A loop proline lay at the heart of this site on ferrous iron transport protein A from Comamonadaceae, with nonpolar side chains beside it and arginines on nearby strands. The binder was an antibody Fv. None of its versions was made or assayed, so every structure and binding effect described here is a computed prediction.

Target: MRIHPEPLTTPSAAESSLSDLDVGVVGVVTRLQMPDAAAERGRVARLLELGFLPGETVRVLARGPAGGEPLAVRVGDATFALRSHEAQHVRVARLGDIHR

Starting Fv: VH: DVQLQESGPSLVKPSQTLSLTCSVTGDSITNEIWSWIRKFPGNRLEYMGYVTGDGSTGYNPSLKSRISITRDTSKNQYYLDLNSVTTEDTATYYCANMKGVYWGQGTLVTVSA VL: DIVLTQSPATLSVTPGNSVSLSCRASQSVLSLLHWYQQKSHESPRLLIKYGKKTLSGIPSRFSGSGSGTDFTLSINSVETEDFGMYFCQQVLNFPRTFGGGTKLEIK

Backbone model:
């Protein structure tokens, strides 16, 4: 007998910002949010160079004290400190085994 | 050695639900994001949506009211359900990982009275 | 949605000659563009990821270039096994979108 869990009715907007990912939760990059202003595209280009690519796994390892910044973020084998306004350009969905 | 294989009916009547299974071997489906993509007659490709191992999904807005993508981690399978099909849903359906590295062989589904 | 326009729709070439396939995006996708090959009766095969990075096992005659809105797939010295469809895909924004394809055929 095939058991289908009820689908989580999570529309495309159910993805969240990396800046909102709880510490210890494994996420995966779904896309990058382009800023409207062309002058700000450098932030997204830098995130790509650091390895925040669609399909890559990410996690927030720690948050700074008051304010929750910077975020210590792991992508692949590397760790970076990001501010929330940088991290918000990275859109993520939760991976199925969030307690790994 | 990751392999994907689609299975399901090749003929579906209009207004019914098109249901397909993707079986994944060589890796746990909890380790990646998994996609459904279809190719219409005339070589137009459409990204339909994805599911993660915890069941999070993203759907193409053109299909949002009709599409459901689910998974069963114990069977290492994920599924496509497309409701209320018409002849315009006739296509070859592929399962693939979101990175586009692993693809199933594709299955032609014809929607016809 | 980001629209990808591939040109030409069909490209006829004699084996041994070189070709370039174009993909133009309706807005910048930075480097987040993939190229696939699809031969008759086969699934798509990822050739180039992120504009220019060739996947393992892809012959060196395939290369990608471009960024932003204009991308090119080059095939140096086309071989008979290269005939088929070529698609670009942007992976910057959701939904991901594909170009309409270029058919590479024998002249």
């Amino acid at each position: 007998m095939r058991i289908h869990p009820e689908p989580l009715t999570t529309p495309s907007a159910a993805e969240s910002s990396l800046s909102d990912l709880d510490v210890g939760v494994v996420g995966v990059v779904t896309r990058l949010q382009m800023p409207d202003a062309a002058a700000e595209r450098g932030r997204v280009a830098r995130l790509l160079e650091l390895g925040f690519l669609p399909g890559e796994t990410v996690r927030v390892l720690a948050r700074g004290p008051a304010g929750g910044e910077p975020l210590a973020v792991r992508v692949g084998d590397a760790t970076f400190a990001l501010r929330s306004h940088e991290a918000q350009h990275v859109r993520v969905a939760r991976l199925g085994d969030i307690h790994r | 050695d990751v392999q994907l294989q689609e299975s399901g009916p090749s003929l579906v009547k209009p207004s019914q639900t098109l249901s397909l299974t993707c079986s994944v071997t060589g890796d746990s489906i909890t380790n990646e994001i998994w996609s459904w993509i279809r190719k219409f007659p005339g070589n137009r490709l459409e990204y339909m949506g994805y599911v993660t191992g915890d069941g999070s999904t993203g759907y193409n807005p053109s299909l949002k009211s009709r599409i459901s993508i689910t998974r069963d981690t114990s069977k290492n399978q994920y599924y496509l359900d497309l409701n209320s099909v018409t002849t315009e849903d006739t296509a070859t359906y592929y399962c693939a990982n979101m990175k586009g590295v692993y693809w199933g062989q594709g299955t032609l589904v014809t929607v016809s009275a | 949605d980001i629209v990808l326009t591939q040109s030409p729709a069909t490209l006829s070439v004699t084996p041994g000659n070189s070709v370039s396939l174009s993909c133009r995006a309706s807005q910048s996708v930075l480097s987040l563009l993939h190229w696939y090959q699809q031969k008759s009766h086969e699934s798509p095969r990822l050739l180039i990821k992120y504009g220019k990075k060739t996947l393992s096992g892809i012959p060196s005659r395939f290369s990608g270039s471009g960024s932003g809105t204009d991308f090119t797939l080059s095939i140096n010295s086309v071989e008979t096994e290269d005939f088929g469809m070529y698609f670009c895909q942007q992976v910057l924004n959701f939904p991901r979108t594909f170009g309409g394809g270029t058919k590479l055929e024998i002249k």

Numbering runs sequentially along each chain. Binder residues carry VH or VL, and all others belong to the target.

At the start, VL L32 and VL V91 rested on that proline, P54, while VL L30 covered M34, V44 and L48. VH I33 and VH Y50 lay on the strand bearing V28 and T30, and VH D54 formed a salt bridge with R94. Each variant was compared with the baseline, the best design up to that point.

## Variant 1: VH 30 and 50

VH T30→L with VH Y50→R underperformed in silico. The threonine had only grazed L95, whereas the tyrosine had packed against target T30. No reliable binding pose emerged. Replacing a broad ring with a flexible cation may have weakened that packing, though the mutations were not separated.

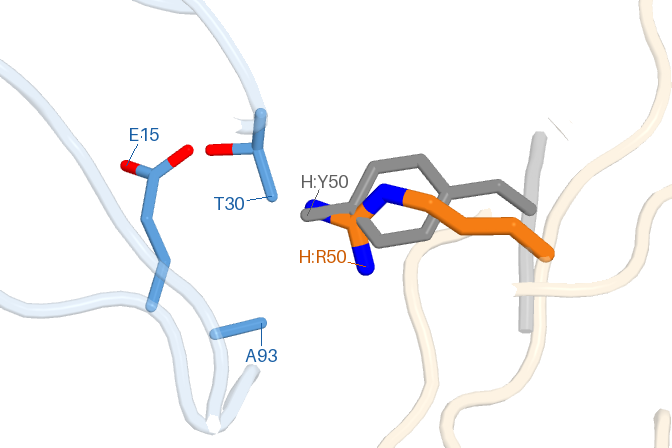
VH Y50→R is shown near target E15, T30 and A93, with the old side chain gray, the new one orange and target residues blue. Only one of the repeated predictions is pictured each time, with dashes for its possible hydrogen bonds; only those that persist from model to model count as bonds in the text.

## Variant 2: VH 33 and 55

Combining VH I33→T and VH G55→Y gave a large predicted loss. The isoleucine had packed on V28, and the glycine had brushed T10. The variant could not be placed with confidence. Threonine offers a valine less nonpolar surface, and a tyrosine might have crowded CDR-H2.

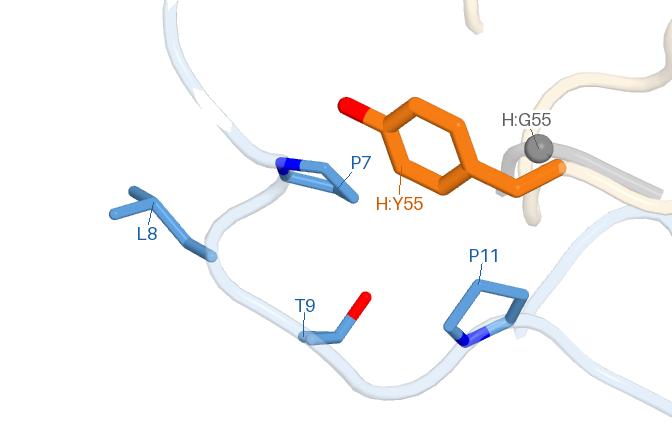
VH G55→Y is shown with target P7, L8, T9 and P11.

## Variant 3: VH 53 and VL 32

With VH G53→V and VL L32→W, the Fv was predicted to bind far more weakly. The glycine had lightly touched L95, while the leucine had nestled against target L32, L48 and P54. No dependable pose remained. Both mutations added bulk, and either may have exceeded the available space.

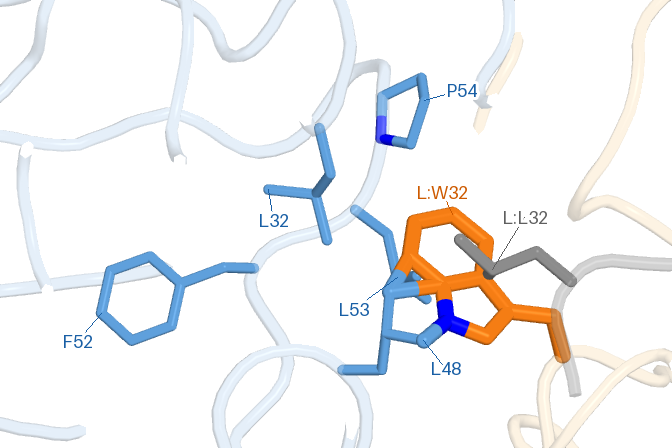
VL L32→W is shown with target L32, L48, F52, L53 and P54.

## Variant 4: VL 30 and 32

VL L30→R and VL L32→S together underperformed badly in silico. These CDR-L1 leucines had covered the nonpolar patch formed by target L32, M34, V44, L48 and P54. The model found no convincing pose, plausibly because neither a charged group nor a small hydroxyl could replace that hydrophobic cover.

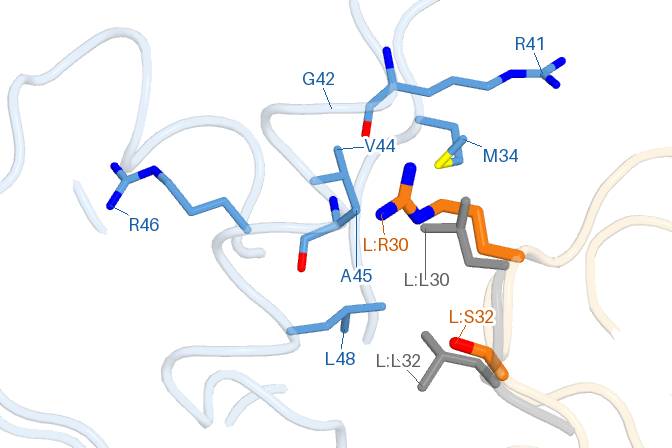
VL L30→R and VL L32→S, laid onto the baseline pose, are shown with target M34, R41, V44, A45 and L48.

## Variant 5: VH 31 and VL 32

Pairing VH N31→W with VL L32→K brought a large predicted loss. The asparagine had scarcely reached L95, and the variant's placement was uncertain. Lysine in the leucine's nonpolar seat would have to shed water without an obvious charge partner, although the tryptophan could also have contributed.

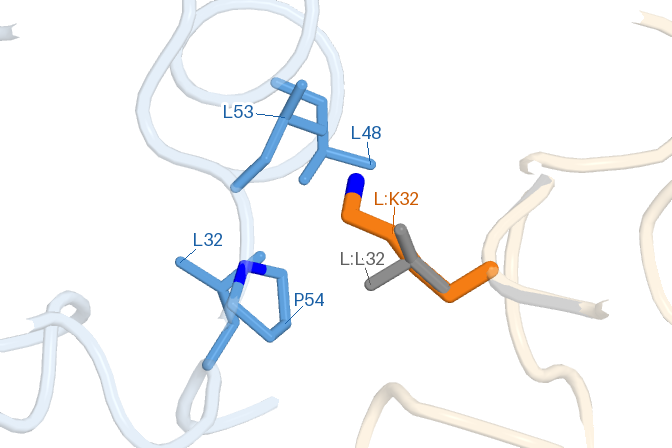
VL L32→K, laid onto the baseline pose, is shown with target L32, L48, L53 and P54.

## Variant 6: VH 59 and VL 92

VH Y59→L with VL L92→I outperformed the baseline in silico. VH 59 made no lasting contact before or after. VL I92 kept the backbone hydrogen bond to target L32 and the packing on M34, but no longer packed on L32. Elsewhere, VH S56 gained A14, while packing on T30, L95 and P7 fell away. These contacts did not readily explain the gain. Both mutations entered the baseline.

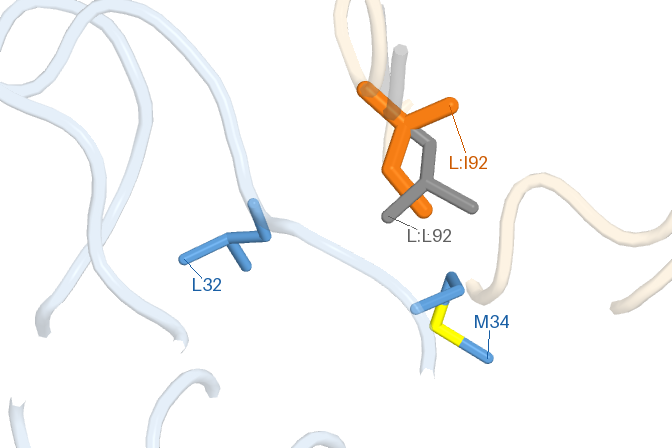
VL L92→I is shown with target L32 and M34.

## Variant 7: VH 57 and VL 96

For VH T57→G and VL R96→E, predicted binding was much weaker. The threonine had skimmed S12 and A14, and the arginine T30 and P54. Such faint contacts hardly accounted for the lack of a credible pose. Added loop flexibility or the charge reversal might have disturbed the Fv itself.

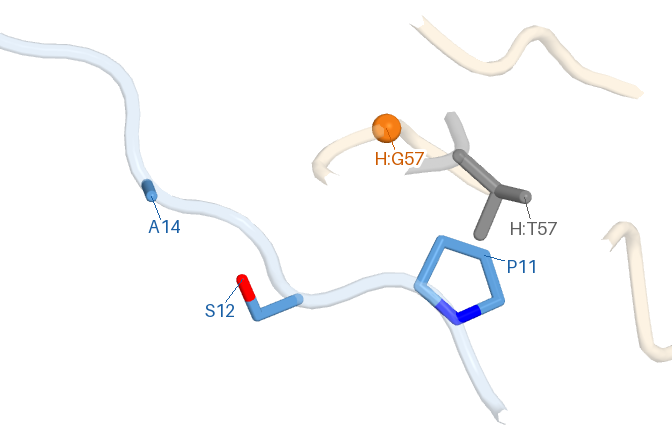
VH T57→G is shown with target P11, S12 and A14.

## Variant 8: VH 33 and VL 96

VH I33→Y plus VL R96→M produced a large predicted loss. The Fv adopted a different pose, with the tyrosine on target V26 and T57 instead of V28, and the methionine on L95 instead of near T30 and P54. The new contacts apparently made poor substitutes for the original fit.

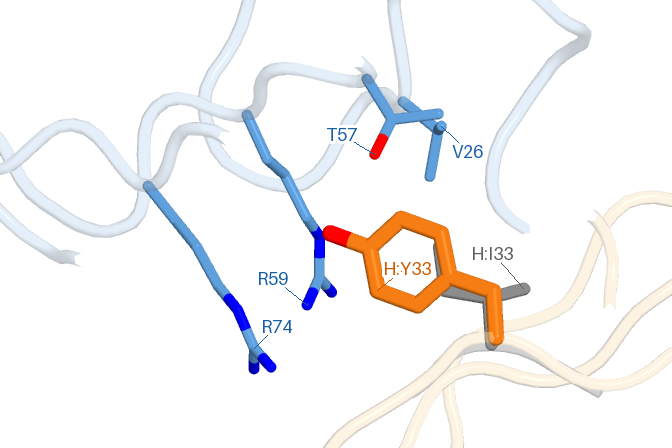
VH I33→Y is shown with target V26, T57, R59 and R74, with the old binder laid onto the new pose.

## Variant 9: VH 31 and VL 32

The variant carrying VH N31→L and VL L32→Q fell far below the baseline in silico. It had no trustworthy pose. The asparagine had been marginal at L95, whereas the amide now replaced a leucine in nonpolar surroundings. Larger, smaller, charged and polar replacements of VL L32 had all accompanied large predicted losses, suggesting that both shape and hydrophobicity mattered, though none was tried alone.

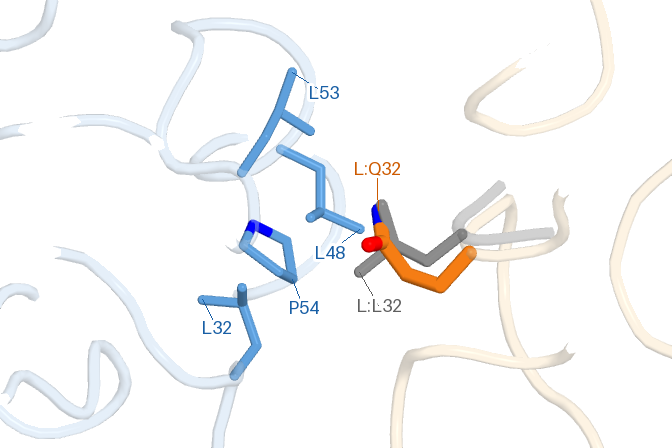
VL L32→Q is shown with target L32, L48, L53 and P54.

## Variant 10: VL 50 and 92

VL Y50→K with VL I92→V was predicted to bind much more weakly. The tyrosine had packed on L53 and hydrogen-bonded to the backbone of P54, a dual role lysine would struggle to fill. Valine also shortened the side chain facing M34. With no clear pose, neither explanation could be singled out.

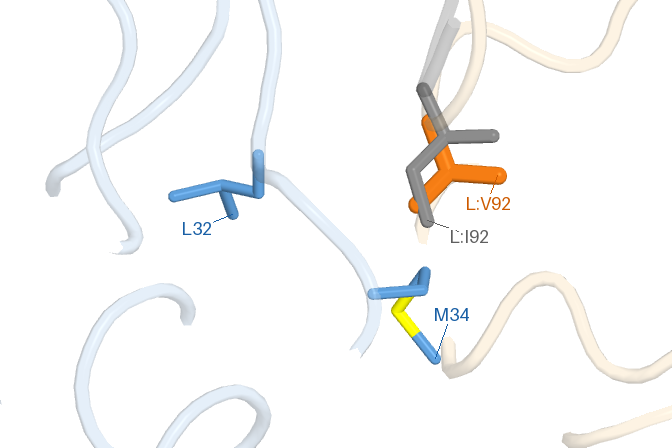
VL I92→V is shown with target L32 and M34.

## Variant 11: VH 99 and VL 96

A large predicted loss followed VH K99→L and VL R96→Q. The lysine had lain against G55, and the arginine at the fringe of T30 and P54. The complex could not be modelled reliably. Losing these long, positive side chains may have cost reach or attraction to nearby E56, which the lysine had engaged in the starting design.

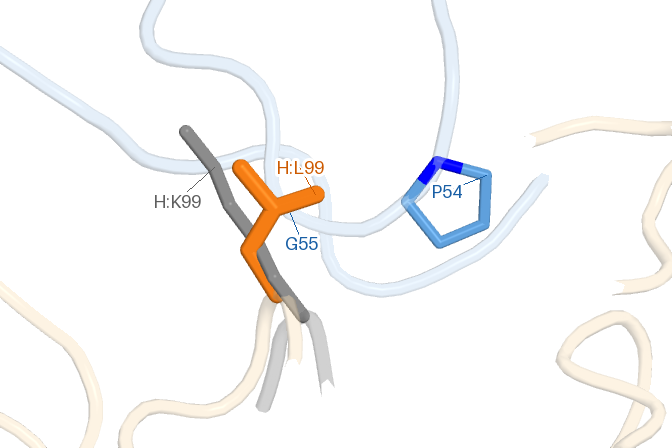
VH K99→L is shown with target P54 and G55.

## Variant 12: VH 30 and 50

VH T30→R and VH Y50→M jointly underperformed in silico. The arginine packed on I98, where threonine had grazed L95. Methionine retained none of the tyrosine's light contacts with A14, E15, T30 and A93, and VH T52 lost its hydrogen bond to the R94 backbone. The ring may have helped position CDR-H2, consistent with variant 1, although VH 30 changed both times.

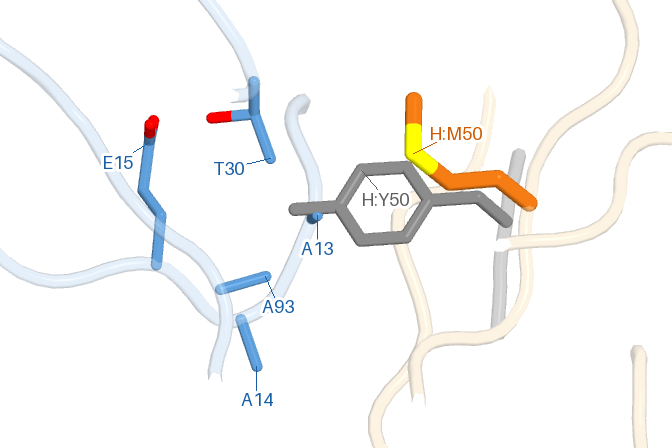
VH Y50→M is shown with target A13, A14, E15, T30 and A93.

## Variant 13: VL 92 and 93

With VL I92→L and VL N93→D, the Fv was predicted to bind more tightly. The restored leucine regained packing on target L32 while keeping its backbone hydrogen bond and M34 contact. Aspartate turned a hydrogen bond with R31 into a salt bridge, adding charge complementarity at almost unchanged size. Either could have helped, and both were carried forward.

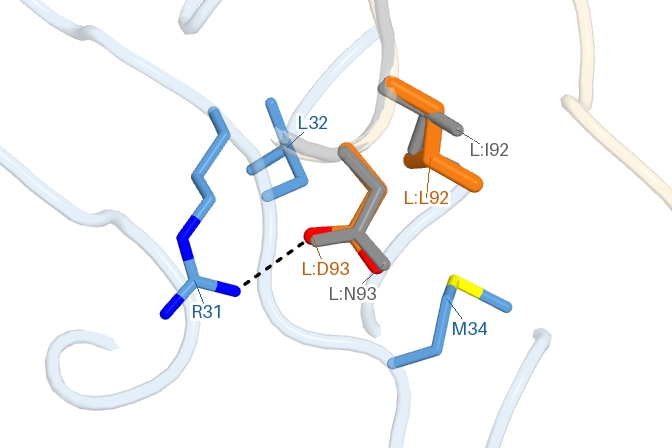
VL I92→L and VL N93→D are shown with target R31, L32 and M34.

## Variant 14: VH 58 and VL 30

VH G58→I together with VL L30→F yielded a predicted gain. Isoleucine packed on E15, where glycine had just brushed A14. Phenylalanine kept M34, V44 and L48 and also reached A45, suggesting room for a wider nonpolar group along the helix. VH D72 and VH Y79 gained packing on P5 and H4, respectively, while VL L92 lost its packing on target L32. The pair became part of the baseline.

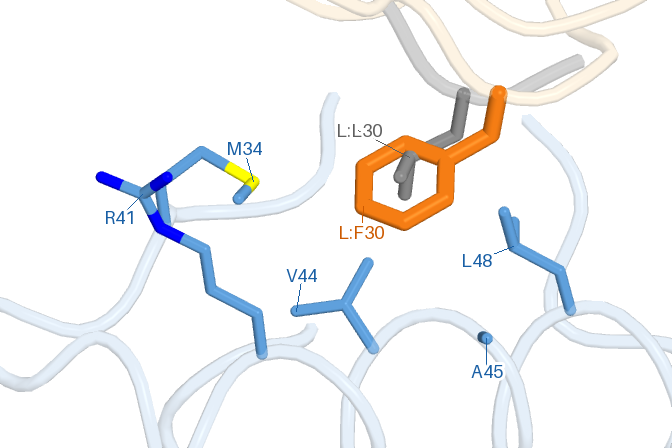
VL L30→F is shown with target M34, R41, V44, A45 and L48.

## Variant 15: VL 92 and 96

VL L92→D with VL R96→W underperformed severely in silico. Aspartate lost the backbone hydrogen bond to target L32 and the packing on M34, merely grazing R31. Tryptophan only skimmed T30. VH M98 gained V28, but packing on H4, P5 and A45 disappeared. An acid was probably ill suited to the surface of M34, though this was also another loss involving VL R96.

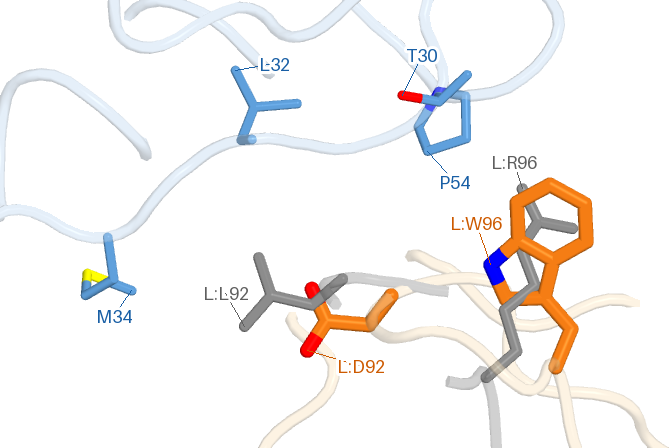
VL L92→D and VL R96→W are shown with target T30, L32, M34 and P54.

## Variant 16: VH 57 and 58

VH T57→S and VH I58→L left predicted binding essentially unchanged. Serine brushed A14 as threonine had. Leucine touched A14 and E15 lightly instead of packing on E15, and VH D72 lost P5. This edge seemed tolerant of conservative changes, and the baseline was kept.

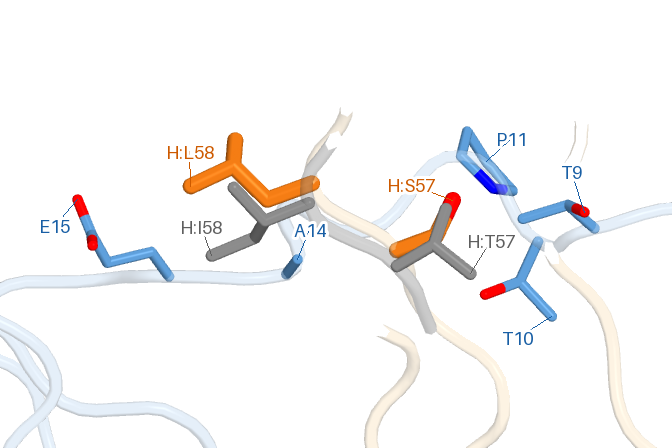
VH I58→L and VH T57→S are shown with target T9, T10, P11, A14 and E15.

## Variant 17: VH 33 and 57

VH I33→P plus VH T57→I registered a predicted loss. Proline still packed on V28, isoleucine reached P11 where threonine had grazed A14, and VH D54 added packing on R94. The contacts did not explain the decline, though proline may have strained the backbone.

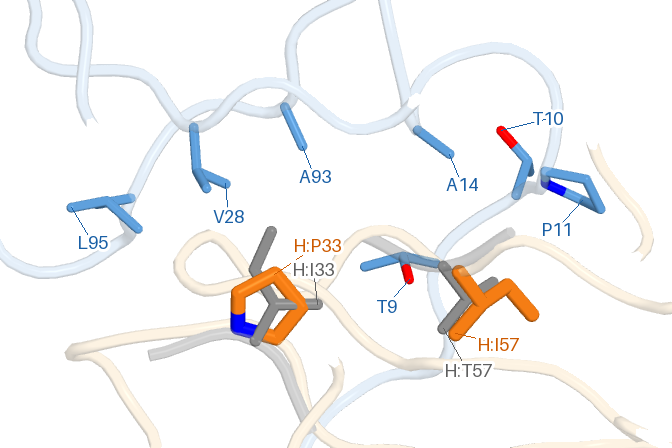
VH I33→P and VH T57→I are shown with target P11, A14, V28, A93 and L95.

## What the target wanted

Variant 14 was the best design overall, with a confidently modelled interface and far tighter predicted binding than the start. It carried VH G58→I, VH Y59→L, VL L30→F and VL N93→D, with VL 92 back at leucine.

Final Fv: VH: DVQLQESGPSLVKPSQTLSLTCSVTGDSITNEIWSWIRKFPGNRLEYMGYVTGDGSTILNPSLKSRISITRDTSKNQYYLDLNSVTTEDTATYYCANMKGVYWGQGTLVTVSA VL: DIVLTQSPATLSVTPGNSVSLSCRASQSVFSLLHWYQQKSHESPRLLIKYGKKTLSGIPSRFSGSGSGTDFTLSINSVETEDFGMYFCQQVLDFPRTFGGGTKLEIK

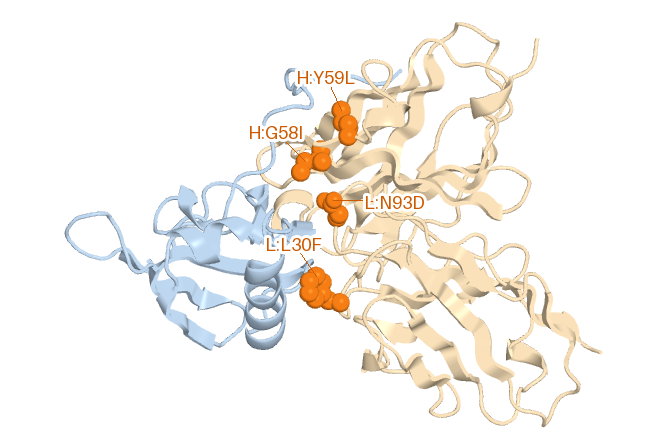
The final complex is shown with the target pale blue, the binder pale orange and side chains differing from the start as orange spheres.

Because mutations came in pairs, individual preferences remained inferences. The predictions favored nonpolar cover from VL: phenylalanine at 30 over M34 and the helix, leucine at 32 against L48 and P54, and leucine at 92 on M34, its backbone bonded to target L32. VL V91 and VL Y50 completed the enclosure of L53 and P54.

Around that core, the favored design placed acids opposite arginines: VL D93 at R31, VH D54 at R94 and framework VH D81 at R2. It retained VH I33 on V28, VH Y50 on T30 and VH K99 on G55, and set an aliphatic side chain at VH 58 beside E15.

The predictions disfavored polar or charged groups at VL 30, 32 and 92, and extra bulk at VL 32. They also argued for leaving VL R96 in place, since every variant replacing it suffered a large predicted loss despite the arginine's faint contact with the target.